# Fitting a minibinder to a methyltransferase surface

A protein surface that mixes charged side chains, nonpolar patches and exposed backbone poses a chemical problem: covering it displaces water, and the binder must offer something in exchange. Here the target is a protein-glutamate O-methyltransferase from Gammaproteobacteria, and the binder has 65 residues. Every structure and outcome below is computed, and none has been tested experimentally.

Target sequence: MAWSLRTLPTLSQDQFVQWGKLLEERTGIQLVFQQKAWLESQIYSRLRDLGYDDYDSYYHFVAQDSIDSKLEWARLIDRIAVKETSFFRHRESIEYVRSYLQQKINNQSLQGSFDVWSLGCATGEEPYSLAMVVNDCFELAAISPYYGITAMDISSSALAAGRKGRYSKRRTEQVKPDEAKRYLQVCTDGSYEVVSKLRDRVCFTQSNIIHARQLPQVSVDVIFCQNLLVYFRRWLRRDVLNALVERLKPGGLLVVGLGEVMDWEHPEMQRTDDDQVQAYVRVER

Starting binder: MNEILEEILEDLKHILKFFKKSRNKGLLKGWLEFEIKEAKKYQTPDTKEIIEEIIEEVKEELEEV

Each candidate makes one or two swaps in the running best, which is initially the starting binder.

## The binder's first helix and its loops

The starting binder has no reliable pose, so neither Ile15 in its first helix nor Asn24 in the following loop has a known partner. After Ile15Asn and Asn24Val, does binding go down?

Prediction: Yes, it goes down. The pose remains uncertain, leaving no contacts to explain the decline.

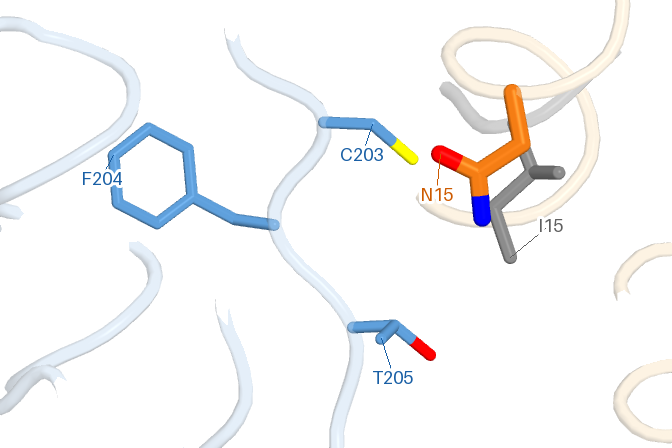
Ile15Asn near target Cys203, Phe204 and Thr205, with the old side chain gray, the new one orange and target residues blue. In every panel, a dashed line is a polar contact in that particular model; some don't hold up in repeat predictions, and the text doesn't count them.

Binder Lys21, also in the first helix, likewise has no defined partner. Does Lys21Ala impair binding?

Prediction: No, it improves binding, and this becomes the running best. A reliable pose appears, with Ala21 against target Arg201. Removing a long, positive side chain may ease the approach to that arginine.

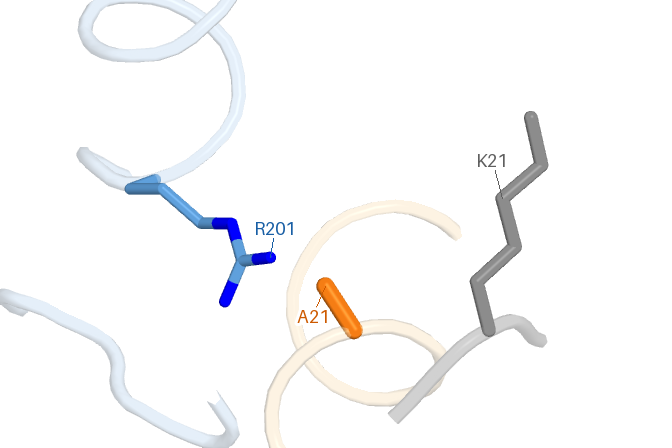
Lys21Ala beside target Arg201, with the old binder laid onto the new pose.

Two binder loop residues lie by a target helix: Asn2 rests on its Ile67 and Leu71, while Thr44 grazes Ile67. What is the verdict on Asn2Asp with Thr44Asn?

Prediction: Strongly detrimental. The pose becomes unreliable again. A charge beside nonpolar side chains could be costly, but the effects of the two swaps cannot be separated.

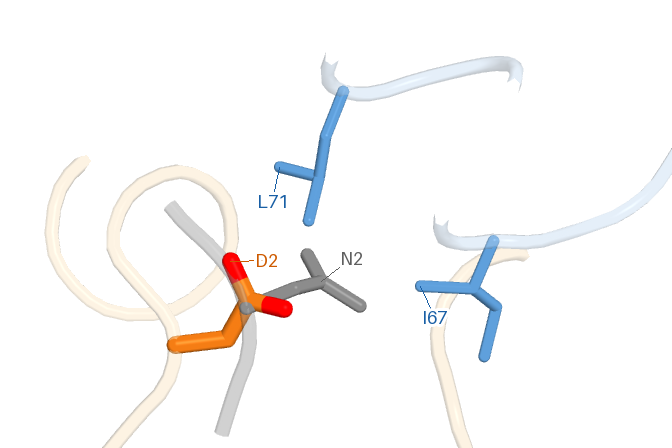
Asn2Asp with target Ile67 and Leu71.

## The strand around target Cys203

In the binder's first helix, His14 hydrogen-bonds to target Arg163, and Phe18 lies across target Gly148, Ile149, Arg201, Val202 and Cys203. Where does the His14Ser and Phe18Asn variant land relative to the running best?

Prediction: Above it, and both swaps are kept. Ser14 and Asn18 hydrogen-bond to the backbone of target Phe204 and Arg201, respectively, and both touch Cys203. Binder Asp11 gains contact with target Thr205, while binder Phe34 leaves target Gln214. Small polar side chains plausibly suit the strand's exposed backbone.

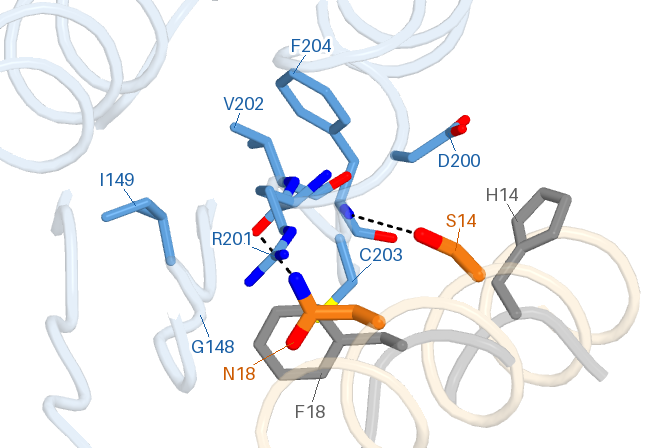
Phe18Asn and His14Ser with target Gly148, Ile149 and Asp200 through Phe204.

Binder Asn18 now touches target Arg201 and Cys203 and bonds to the former's backbone. After the reversal Asn18Phe, does binding go down?

Prediction: Yes, it falls. The ring covers target Gly148, Ile149 and Cys203 but cannot supply the hydrogen bond. This single swap suggests that the polar contact is worth more here than nonpolar coverage.

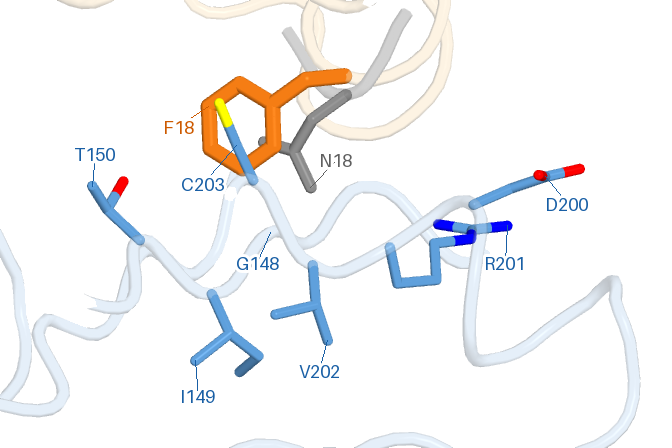
Asn18Phe with target Gly148 through Thr150 and Asp200 through Cys203.

Binder Asn18 still holds that backbone bond, and Gly30 in the second helix brushes target Pro216 and Val218. Does Asn18Phe together with Gly30Ala impair binding?

Prediction: Yes, binding is impaired. Phe18 again trades the bond for packing, and Ala30 only skims the same two target residues. Alanine generally favors helices, but that apparently fails to compensate.

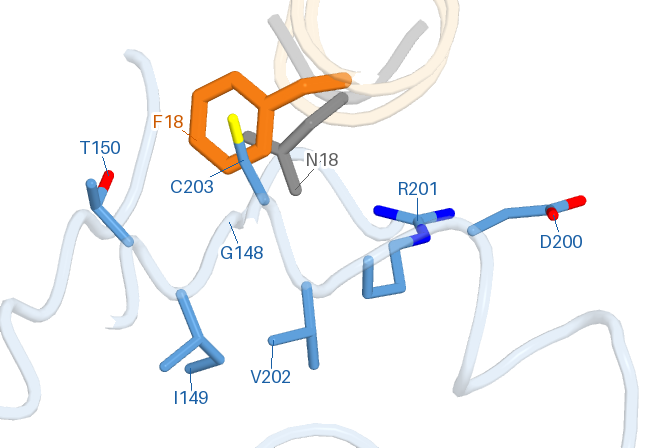
Asn18Phe with target Gly148 through Thr150 and Asp200 through Cys203.

## Around target Ser113 and Asp115

Arg23, in the binder's loop, lies against target Tyr146 and hydrogen-bonds to it. Leu28 in the second helix has no consistent partner. What is the verdict on Arg23Thr with Leu28Tyr?

Prediction: Beneficial, and the pair is carried forward. Thr23 still touches Tyr146 and bonds to the backbone of target Ser113, while Tyr28 touches and hydrogen-bonds to target Asp115. Binder Ser22 also bonds to Ser113, binder Asn24 now uses its backbone to do so, and binder Glu35 gains a bond to target Thr205. The richer polar network probably helps, though neither swap can claim sole credit.

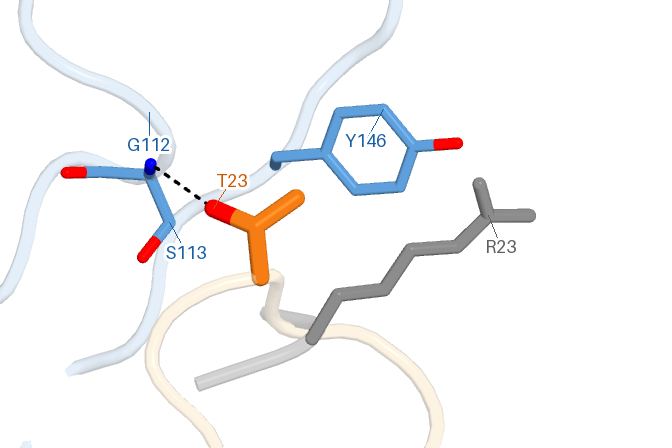
Arg23Thr with target Gly112, Ser113 and Tyr146.

## Around target Arg163 and Arg75

Glu7 in the binder's first helix forms a salt bridge with target Arg163, and Glu35 in the second hydrogen-bonds to target Thr205. Where does the Glu7Asp and Glu35Asn variant land?

Prediction: Above the running best, which it replaces. Both interactions survive, and Asp7 also nestles against Arg163. Binder Phe34 reaches target Ser207, while binder Ser14 loses its packing on target Cys203. The shorter side chains may hold the same partners with less flexibility to surrender.

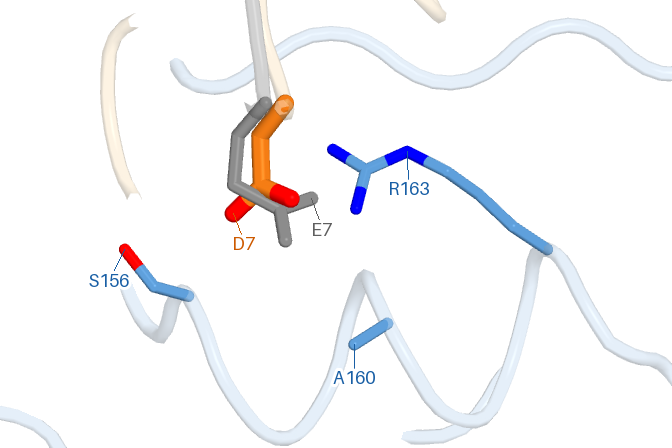
Glu7Asp with target Ser156, Ala160 and Arg163.

Binder Asp11, a helical turn along, also pairs with target Arg163 and touches target Phe204. After Asp11Glu, does binding go down?

Prediction: Yes, it drops. Glu11 keeps those contacts, adds target Cys203 and Thr205, and bonds to the Phe204 backbone. However, binder Asp7 stops packing on Arg163, and binder Asn18 loses its backbone bond. The extra length seems to disturb neighboring contacts.

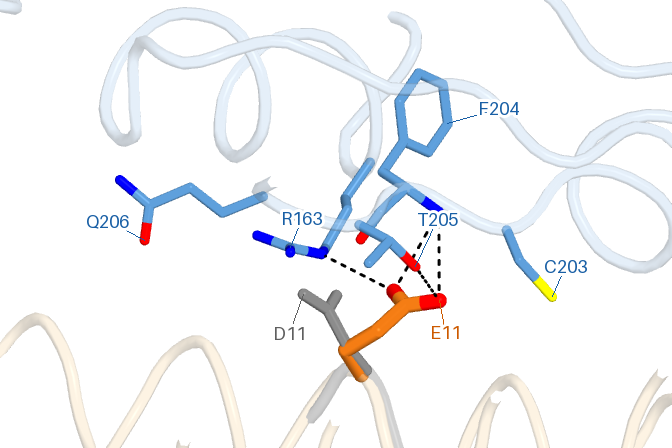
Asp11Glu with target Arg163 and Cys203 through Gln206.

Binder Asn2 rests on target Leu71, while Asp11 contacts target Arg163 and Phe204. Does combining Asn2Asp with Asp11Glu impair binding?

Prediction: Yes, severely. Asp2 gains a salt bridge to target Arg75, but binder Glu3 loses its own. Glu11 reaches target Thr205 and the Gln206 backbone, while Asp7 again stops packing on Arg163. The new contacts appear to come at the expense of established ones.

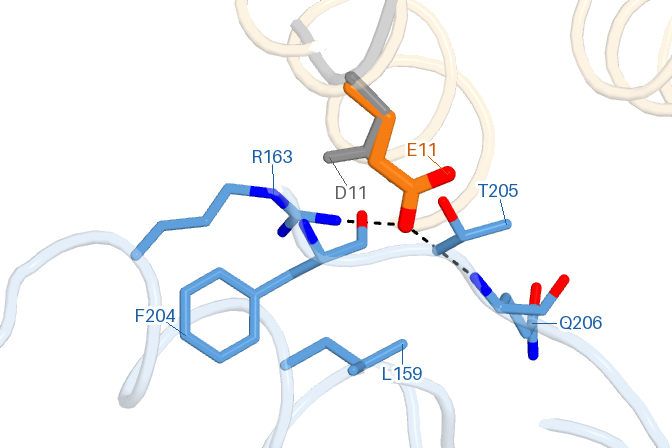
Asp11Glu with target Leu159, Arg163 and Phe204 through Gln206.

With binder Asn2 still against target Leu71, what is the verdict on Asn2Asp alone?

Prediction: Detrimental. Asp2 stays on Leu71, and binder Ser22 gains contact with target Tyr146. But Glu3 loses its bridge to target Arg75, Lys17 its packing on target Asp200, and Asn18 its backbone bond. An extra negative charge beside Glu3 may unsettle this end of the binder, consistent with every candidate containing Asp2.

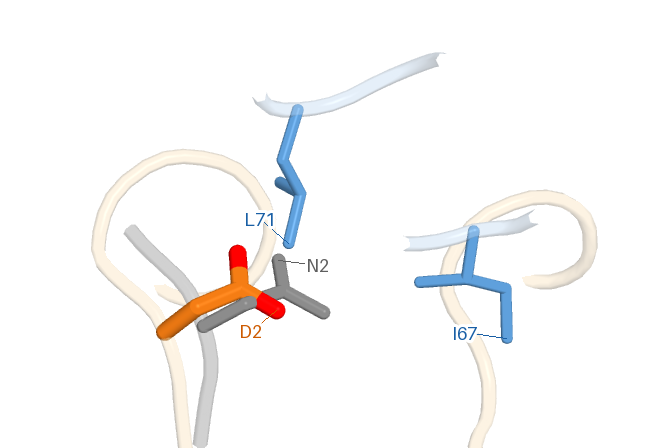
Asn2Asp with target Ile67 and Leu71.

## Along both binder helices

Trp31 in the binder's second helix spreads over target Trp117, Thr150, Met152, Thr205, Leu215 and Pro216. Where does Trp31Leu land relative to the running best?

Prediction: About on par, so Trp31 stays. Leu31 retains only Thr150, while binder Phe34 picks up target Thr205 and binder Thr44 meets target Ile67. Those gains may compensate, but the contacts do not fully explain why losing so much packing matters so little.

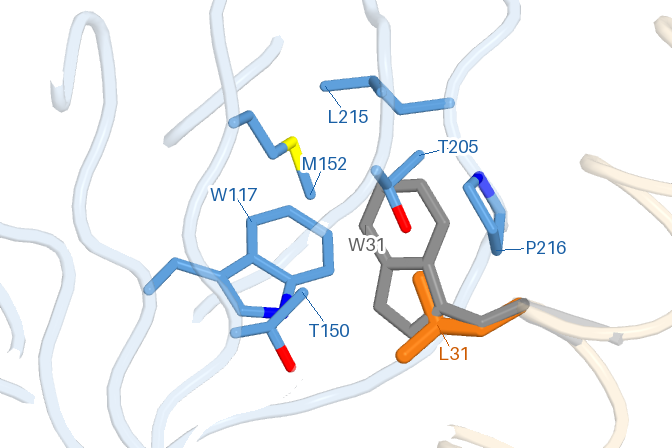
Trp31Leu with target Trp117, Thr150, Met152, Thr205, Leu215 and Pro216.

Binder Asp11 contacts target Arg163 and Phe204, and Gly30 just brushes target Pro216. After Asp11Glu and Gly30Ala, does binding go down?

Prediction: Yes, it declines. Ala30 settles against Pro216, and Glu11 adds hydrogen bonds to target Thr205 and the Gln206 backbone. Yet binder Asp7, Lys17 and Leu27 lose their packing on target Arg163, Asp200 and Trp117, respectively. The loss at Asp7 recurs in every Glu11 candidate, suggesting that glutamate is too long here.

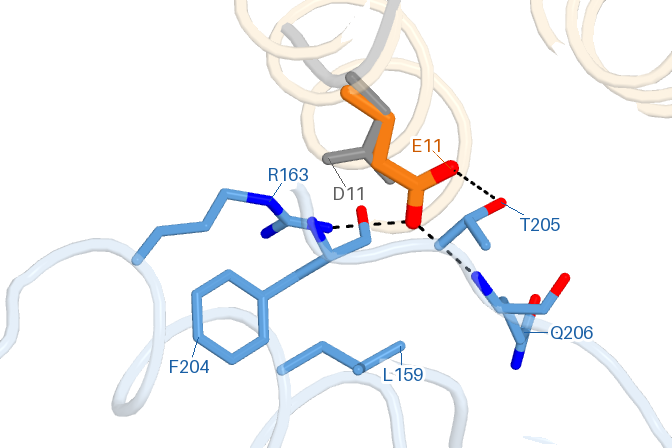
Asp11Glu with target Leu159, Arg163 and Phe204 through Gln206.

Binder Glu3 and Asp7 form salt bridges with target Arg75 and Arg163, respectively. Does Glu3Met with Asp7Pro impair binding?

Prediction: Yes, binding suffers. Met3 merely leans on Arg75, and Pro7 grazes target Ser156 and Arg163. Binder Tyr42 gains target Ile67, but Asn24 loses a bond to the backbone of target Ser219. Losing both salt bridges is a likely cause, and proline may also distort the helix.

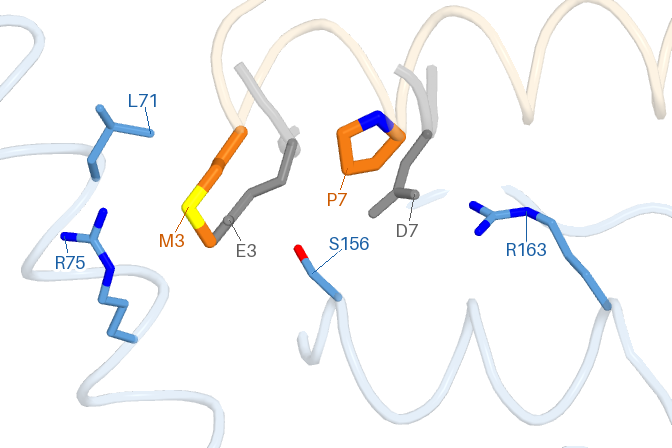
Glu3Met and Asp7Pro with target Leu71, Arg75, Ser156 and Arg163.

## What this target asks of a binder

The best design overall carries Glu7Asp, His14Ser, Phe18Asn, Lys21Ala, Arg23Thr, Leu28Tyr and Glu35Asn. It is predicted to bind far better than the starting binder, with a confidently modelled interface.

Final binder: MNEILEDILEDLKSILKNFKASTNKGLYKGWLEFNIKEAKKYQTPDTKEIIEEIIEEVKEELEEV

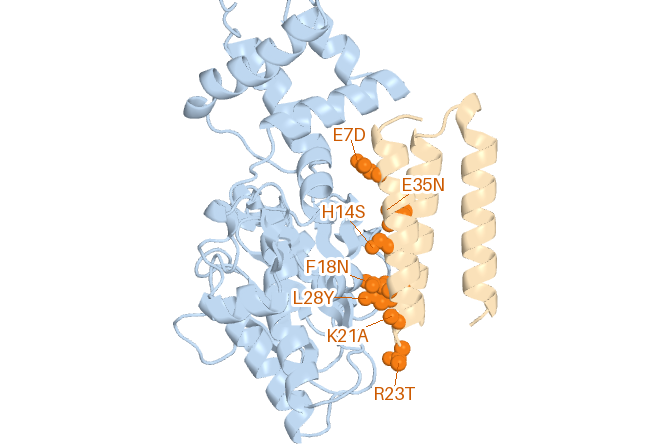
The final complex, with the target pale blue, the binder pale orange and side chains that differ from the start as orange spheres.

The predictions favor acidic binder residues facing the target's arginines: Glu3 for Arg75, and the short Asp7 and Asp11 for Arg163. Binder Lys17 supplies the opposite charge for target Asp200. Near target Arg201, they favor a small Ala21 and an Asn18 that can bond to backbone. Binder Ser22, Thr23, Asn24 and Tyr28 provide hydrogen bonds around target Ser113 and Asp115, and Asn35 provides one to target Thr205.

Nonpolar packing comes from binder Ile4 on target Leu71, Ile15 on target Cys203, and Leu27, Trp31 and Phe34 across the patch around target Trp117 and Pro216, although leucine does about as well at position 31. The predictions disfavor aspartate at binder position 2, glutamate at 11, phenylalanine at 18, and replacing the acids at 3 and 7 with methionine and proline together.